How does a helical binder grip a surface that offers mostly small side chains and exposed backbone? The site on this DUF4402 domain-containing protein from Weeksellaceae is largely strands and loops, where greasy groups lie among serines, threonines and scattered charges. Any polar group the binder buries must give up water and needs something in return.

The target sequence: MKKAILLAMFIGGVFAATAQTTQTKLNVILNPIQSITVNDASKEVTLEYVTTNDYLTGVSSPVLNNHLTVYSTGGFQVKAKAANLTNGLTAAPGQNVEILSSGISLLIAKGTGNNGSDINPSTVNLGTGDVNLFSSTTGGVSMGYNVTYKGAGGNEYVGKHFSGTGKTTYTTNVMYSIVAQ

The starting minibinder, 94 residues long: DFDDLLDGDAQDRLNEQYYRVIQRLDKNGKKKSIKKLENAYKRWYRDRQKARRNPGDKKARKKYKKSQRQFEDLLEQLADEVDAEDARRRRRRR

Predicted complex (target, then binder):
Amino acid sequence: MKKAILLAMFIGGVFAATAQTTQTKLNVILNPIQSITVNDASKEVTLEYVTTNDYLTGVSSPVLNNHLTVYSTGGFQVKAKAANLTNGLTAAPGQNVEILSSGISLLIAKGTGNNGSDINPSTVNLGTGDVNLFSSTTGGVSMGYNVTYKGAGGNEYVGKHFSGTGKTTYTTNVMYSIVAQ
Amino acid sequence: DFDDLLDGDAQDRLNEQYYRVIQRLDKNGKKKSIKKLENAYKRWYRDRQKARRNPGDKKARKKYKKSQRQFEDLLEQLADEVDAEDARRRRRRR
């Protein structure tokens, strides 16, 4: 009786070795997905030149909060381009009725609550081909980015008004694209 | 007289500083300070636009000068607050 009780205590220490196990192999395959959207609230941006100082030093939009929203499964690069701006007028000989997209600049910063990689706020000039705006080493679901648009200073637009006492309007589309990195 | 305050290049420098301070505040979870700074920014931009479009309106110019000073002071205050917090953190690690 007493010897069997002591033996049961020692056998109890071996009890863990009696479990039977089996396994299956689980594969989870993740593919890359990126998308970028422009906030509907800032889908149209206007830079209006009113004073001589505006022509000299340029005009900036307000900070457009969360102007861009990114969904990315991993790191990414955002690019932008814009055709030169046109006003729809027929040019007279020797007259240029365009303004250059390279005179338009963007100031980009991370939106609040965006946990992505930091970017240093900096100015990037557009062009008719893709330019690199910013990148991130990490992805996320709803990554907001703030944008400020600026038109050229240096009297670049002096001589681009062709509408008598009315307004001359130049228009383009700023095209944003995103790629995995 | 007032032309320096309406300089577009000076505006761009303030916009860049605003973005840098906002980013530091966000990294430190300073949501109340961010809202306060955003409100000061909106007031500043709105008052600047009114002063630009109405150069003969002395009240608009005074209001813009005031809101710009308030915005600049808030930027400096919040940057100093974050700097002081970082310094206290270094002392506690010792």
């Amino acid at each position: 009786m007493k010897k069997a009780i002591l033996l049961a205590m020692f056998i109890g220490g071996v009890f863990a070795a009696t479990a039977q196990t089996t396994q299956t192999k689980l594969n989870v395959i993740l593919n890359p997905i990126q998308s970028i959207t422009v906030n509907d609230a800032s889908k149209e941006v206007t830079l209006e030149y009113v004073t001589t100082n505006d022509y000299l030093t340029g005009v900036s939009s307000p900070v457009l909060n969360n102007h861009l929203t990114v969904y990315s499964t991993g790191g990414f690069q955002v690019k932008a381009k814009a055709a030169n701006l046109t006003n729809g007028l027929t040019a007279a000989p020797g007259q240029n009725v365009e303004i250059l997209s390279s005179g338009i600049s963007l100031l980009i910063a991370k939106g609040t609550g965006n946990n992505g990689s930091d970017i240093n706020p900096s100015t990037v000039n557009l062009g008719t081909g893709d330019v690199n705006l910013f990148s991130s080493t990490t992805g996320g679901v709803s990554m907001g980015y703030n944008v400020t648009y600026k038109g050229a200073g240096g009297n670049e637009y002096v001589g681009k008004h062709f509408s008598g006492t009315g307004k001359t309007t130049y228009t383009t589309n700023v095209m944003y694209s995103i790629v995995a990195q | 007289d007032f032309d320096d305050l309406l300089d577009g290049d000076a505006q761009d420098r303030l916009n860049e500083q605003y973005y840098r301070v906002i980013q530091r505040l966000d990294k430190n979870g300073k949501k109340k300070s961010i809202k306060k700074l955003e409100n000061a920014y909106k007031r500043w931009y709105r008052d600047r636009q009114k002063a630009r479009r109405n150069p003969g309106d002395k009240k608009a110019r005074k209001k813009y000068k005031k809101s710009q000073r308030q915005f600049e002071d808030l930027l400096e205050q919040l940057a100093d607050e974050v700097d002081a917090e970082d310094a206290r953190r270094r002392r506690r690690r010792r």

However plausible, the structures and binding effects here are all predictions, not measurements. Each mutant is built on the running best, initially the starting design, and compared with it. Substitutions are always in the binder, and contact partners are always on the target.

The first mutant is G8R+D9S, early in helix 2, where G8 makes a backbone hydrogen bond to the target's T57 and D9 forms a salt bridge with K150. The pair is computed to be neutral and is not kept. R8 hydrogen bonds to S60 and the backbone of T57 and G151, but lies near the positive K150, while S9 loses the bridge. Gains and costs may cancel.

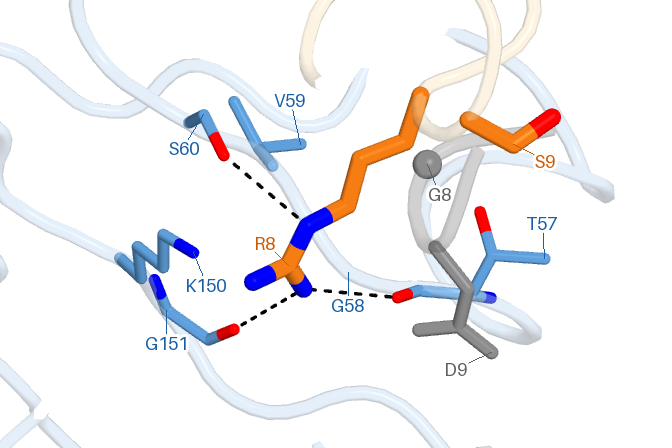
G8R+D9S beside target T57 to S60, K150 and G151, with old side chains gray, new ones orange and target residues blue. Only one of the repeated predictions is pictured each time, with dashes for its possible hydrogen bonds; the text goes by what most predictions agree on, which may be fewer bonds.

Y45E+R52E moves to helix 3. Y45 rests on S61 and P62 and bonds to the S60 backbone, while R52 pairs with D54 and bonds to the E48 backbone. The change is computed to be strongly unfavorable, and no reliable binding pose emerges. Losing the ring and bringing negative charge toward target acids could both contribute.

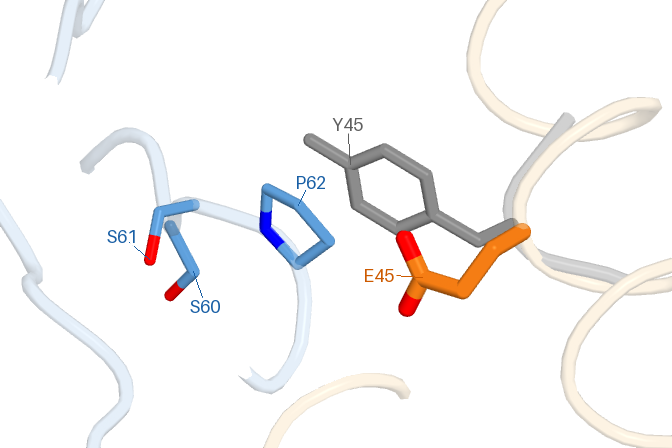
Y45E overlaid on the earlier pose, with target S60, S61 and P62.

In L6Q+Y18N, helix 1's L6 starts with a backbone bond to N53, and helix 2's Y18 leans on V63. This mutant is computed to be unfavorable. Q6 keeps its bond, but N18 has no lasting partner, and nearby links to T57, S60 and K150 disappear. Weaker packing on V63 is one plausible cause.

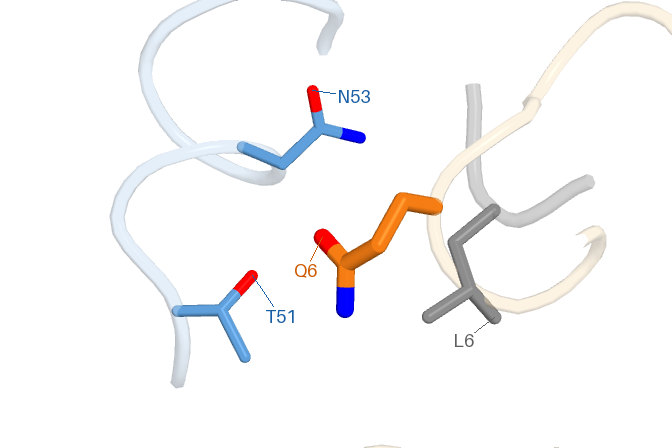
L6Q near target T51 and N53.

Q11R+D26E alters helix 2, where Q11 grazes S60 and D26 meets T112 and the G113 backbone. Predicted binding hardly moves, so the starting design stays. E26 reproduces the old contacts. R11 adds hydrogen bonds to T57, G58 and S60, perhaps offset by its proximity to K150 and the loss of binder D9's salt bridge.

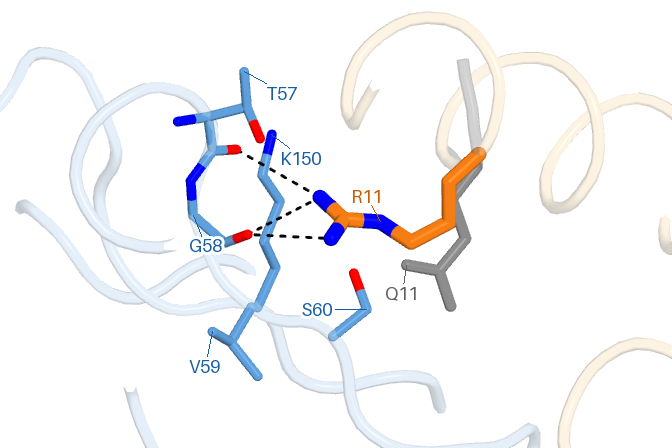
Q11R with target T57 to S60 and K150.

D1S+D7N replaces two loop aspartates: D1 has no stable partner, and D7 only brushes N53 and T57. The result is computed to be favorable and becomes the running best. S1 and N7 touch no more than their predecessors did, so the contacts do not explain the gain.

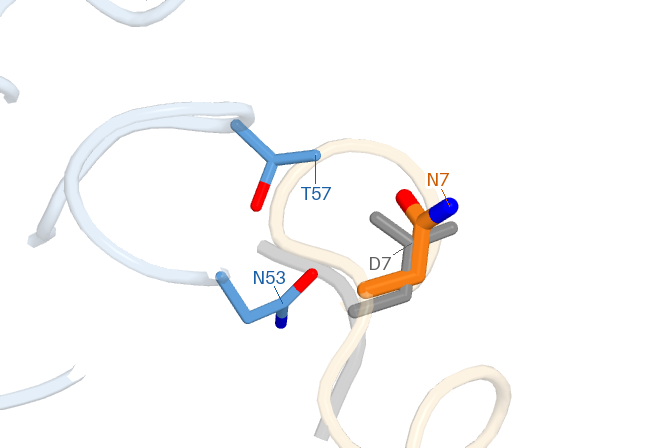
D7N beside target N53 and T57.

Next is I22L+Y41N. I22 in helix 2 just reaches T112, while Y41 in helix 3 covers V63 and bonds to its backbone. The computed effect is negligible, and neither substitution is retained. L22 settles against T112, possibly making up for N41's faint contact with V63.

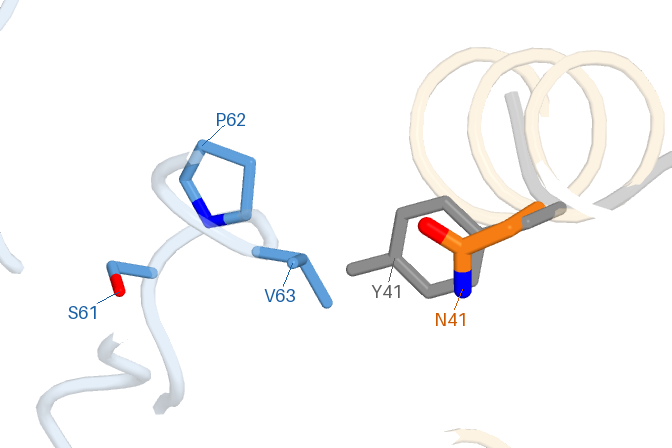
Y41N with target S61, P62 and V63.

N7D+G8L restores aspartate where N7 skims N53 and T57, and enlarges the glycine whose backbone bonds to T57. It is computed to be highly unfavorable. L8 presses on T57 without that bond, and binder L6 loses its bond to N53. Bulk alone is a poor explanation, since arginine was tolerated at position 8. Leucine's inability to replace the hydrogen bond may matter, as may the returning charge.

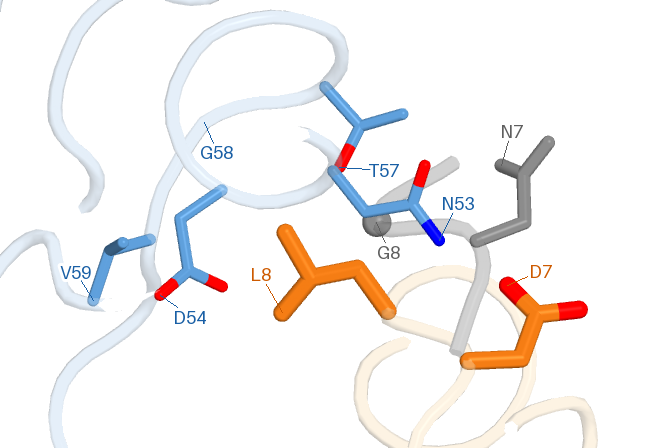
N7D+G8L near target N53, D54 and T57 to V59.

Y18M+E38A exchanges the ring lying on V63 and a helix 3 glutamate at the fringe of T112. The computed effect is unfavorable. M18 scarcely reaches V63, and A38 has no consistent contact. Both mutants that remove Y18 have now lost ground, suggesting that its packing matters, though neither isolates it.

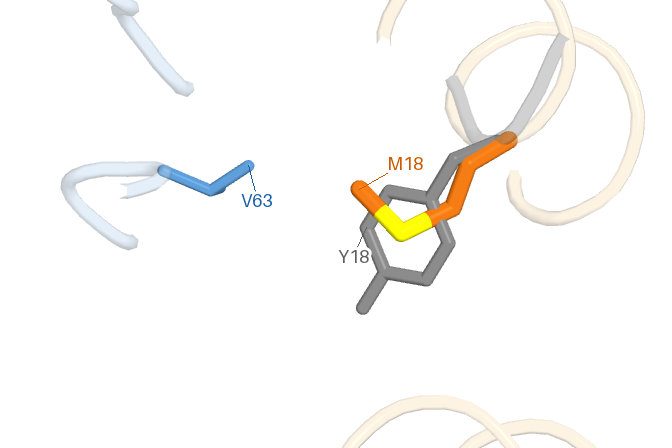
Y18M beside target V63.

D12Q+Y19F addresses the middle of helix 2. D12 bonds to S60 and pairs with K150, while Y19 sits among V63, L107, A109, P121 and N146 and hydrogen bonds to T148. The mutant is computed to be about even and is set aside. F19 preserves the ring's packing, and Q12 finds T123 while still touching K150. Neither the hydroxyl nor this salt bridge appears essential.

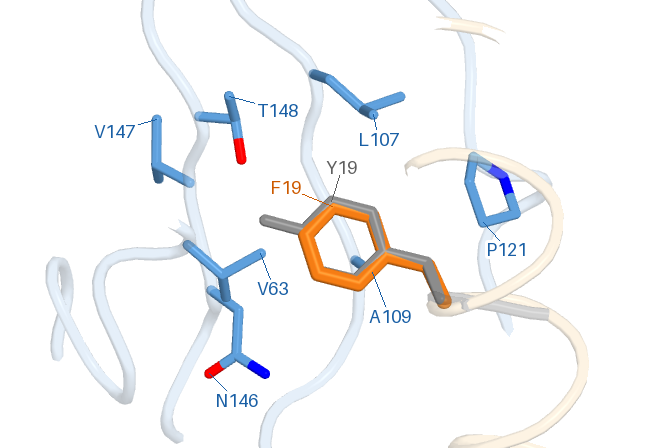
Y19F among target V63, L107, A109, P121 and N146 to T148.

In the running best, D9 only lightly touches T57 and K150, whereas helix 2's K27 forms a salt bridge with D118. Changing both, as D9E+K27M, is computed to be unfavorable. E9 merely grazes T57, and M27 has little contact with D118. Losing the lysine's charge pair is the likelier cause.

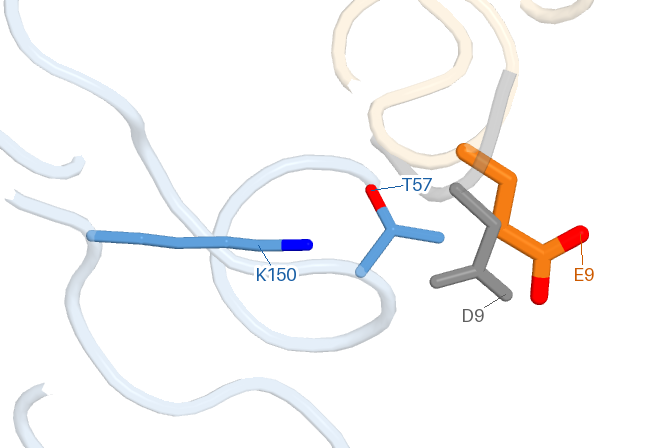
D9E near target T57 and K150.

Y45H+R52Y puts different rings where Y45 meets S60 to P62 and R52 links E48 and D54. The prediction is strongly unfavorable, with no dependable pose to inspect. No acid is introduced this time, which suggests that losing the original contacts is costly even without added repulsion.

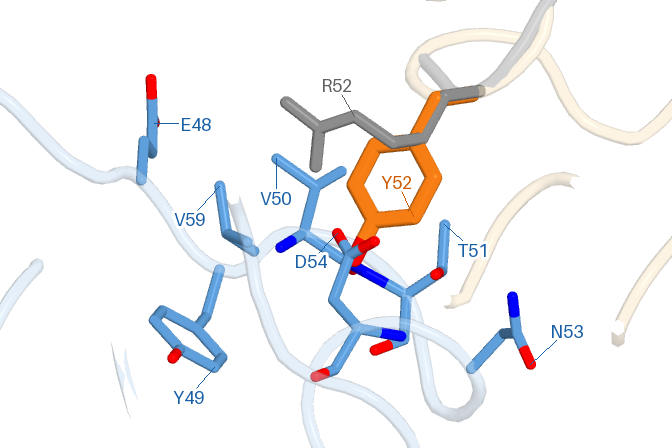
R52Y overlaid on the earlier pose, with target E48 to T51, N53, D54 and V59.

E16V+R53Y replaces a helix 2 glutamate lying against L107 and a helix 3 arginine paired with E48. Together they are computed to be favorable, and both join the running best. V16 keeps the L107 contact, while Y53 hydrogen bonds to E48 and lies across E48 and V50. Valine probably suits a leucine neighbor better than an acid does, and tyrosine adds packing while remaining polar. Either could account for the gain.

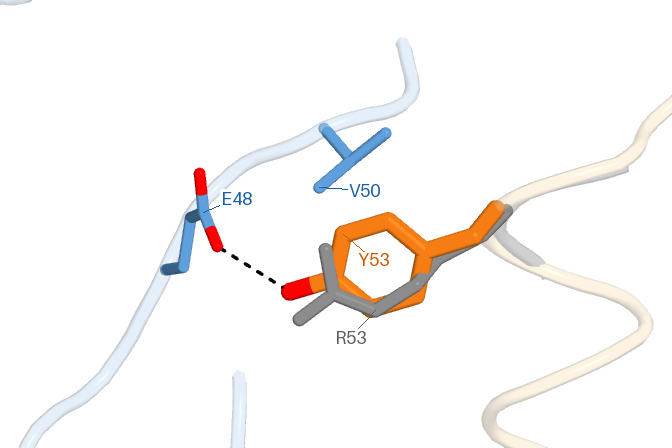
R53Y beside target E48 and V50.

V16I+R20K makes conservative swaps in helix 2, where V16 touches L107 and R20 touches P121. Computed binding is essentially unchanged, and the running best stands. I16 and K20 keep the same partners, presumably because they offer similar hydrocarbon surfaces.

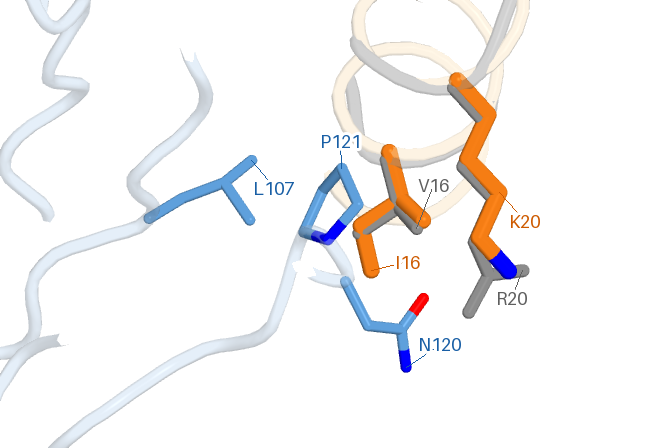
V16I+R20K with target L107, N120 and P121.

Q11A+Y45H trims the glutamine that grazes S60 and replaces the tyrosine spanning S60 to P62. This is computed to be very unfavorable. A11 has no regular partner, and H45 retains P62 but loses S61 and the S60 backbone bond. With binder R52 intact and Q11 only marginally involved, histidine's shorter reach is the leading suspect.

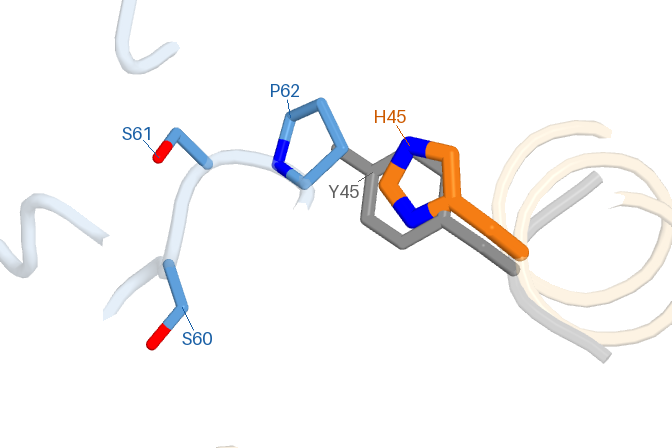
Y45H beside target S60, S61 and P62.

Y19R+Q23E places charges where Y19 occupies the patch around L107 and A109, and where helix 2's Q23 bonds to the I119 backbone. The computed outcome is sharply unfavorable, and the binder cannot be placed with confidence. Arginine probably fits poorly among nonpolar residues, and glutamate cannot donate a hydrogen bond as glutamine can.

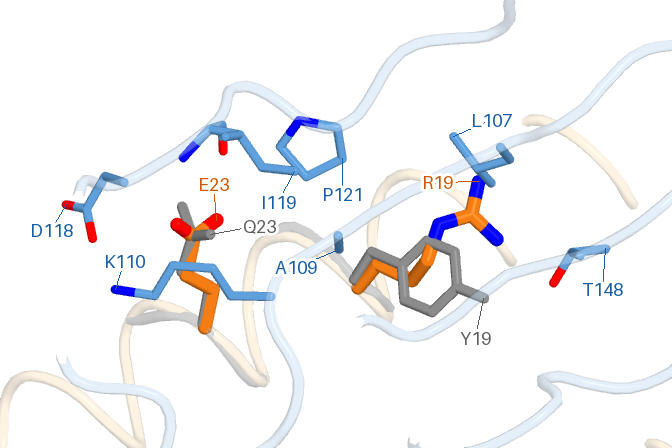
Y19R+Q23E overlaid on the earlier pose, with target residues including L107, A109, D118, I119 and P121.

D3H+N15W changes two lightly engaged residues: D3 in helix 1 brushes N53, and N15 in helix 2 skirts S60, L107 and T148. The pair is computed to be strongly unfavorable, leaving no trustworthy pose. Tryptophan may be too large for the gap, although there are no contacts to confirm that.

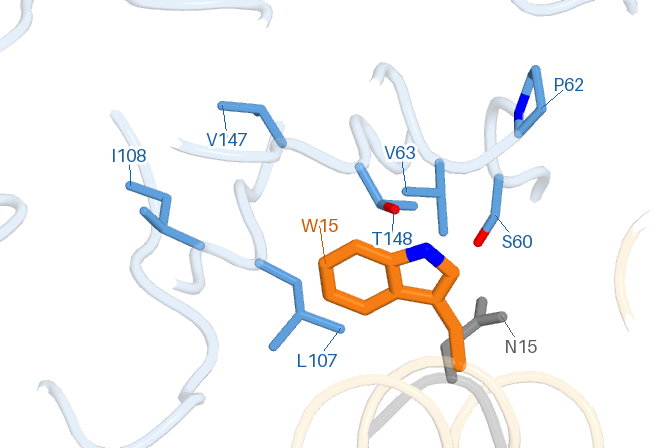
N15W overlaid on the earlier pose, with target residues including S60, V63, L107 and T148.

D12H+Y19L replaces the aspartate paired with K150 and the tyrosine that covers the nonpolar patch and bonds to T148. It is computed to be favorable and becomes the running best. H12 lies against L107, T123 and K150 and hydrogen bonds to T123, while binder D9 takes up the K150 salt bridge. L19 keeps V63, L107, A109 and P121 but releases N146 and T148. Position 19 apparently needs nonpolar surface more than a ring, though the gain cannot be assigned to either substitution. Binder Y45 also loses its S60 bond, hinting that its packing is what counts.

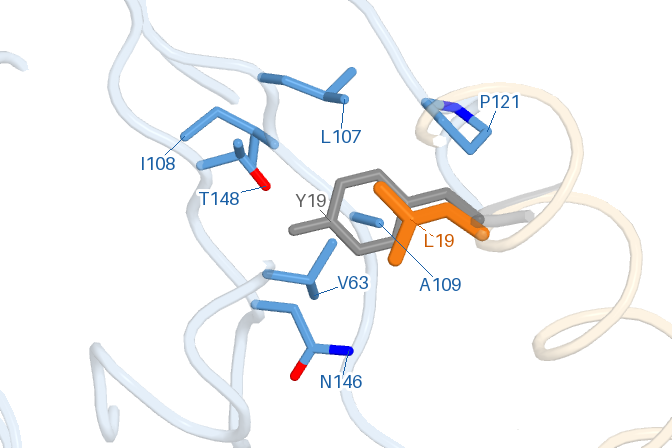
Y19L among target V63, L107 to A109, P121, N146 and T148.

That mutant is the overall best. It carries D1S+D7N+D12H+E16V+Y19L+R53Y, has a confidently modelled interface, and is computed to be far more favorable than the start.

Its sequence: SFDDLLNGDAQHRLNVQYLRVIQRLDKNGKKKSIKKLENAYKRWYRDRQKARYNPGDKKARKKYKKSQRQFEDLLEQLADEVDAEDARRRRRRR

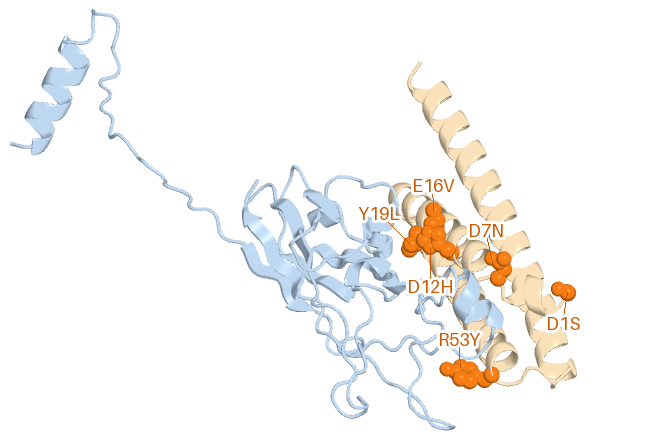
The final complex, with the target pale blue, the binder pale orange and side chains that differ from the start as orange spheres.

For this target, the predictions favor a helix 2 that presents nonpolar side chains to the patch formed by V63, L107, A109 and P121. On the binder, that means valine or isoleucine at 16, tyrosine at 18, and leucine or an aromatic ring at 19. Polar contacts flank them: binder H12 reaches target T123, Q23 meets the I119 backbone, and D9 and K27 pair with K150 and D118. On helix 3, they favor Y45 lying across target S61 and P62, R52 paired with D54, and Y53 against E48 and V50.

The changes to avoid appear to be charges at binder positions 19 and 23, replacement of Y18, K27 or Y45, tryptophan at 15, and leucine at 8 alongside aspartate at 7. Each warning comes from paired substitutions, so the blame remains an inference. Extra hydrogen bonds bring no predicted gain when they come from an arginine placed beside the target's K150.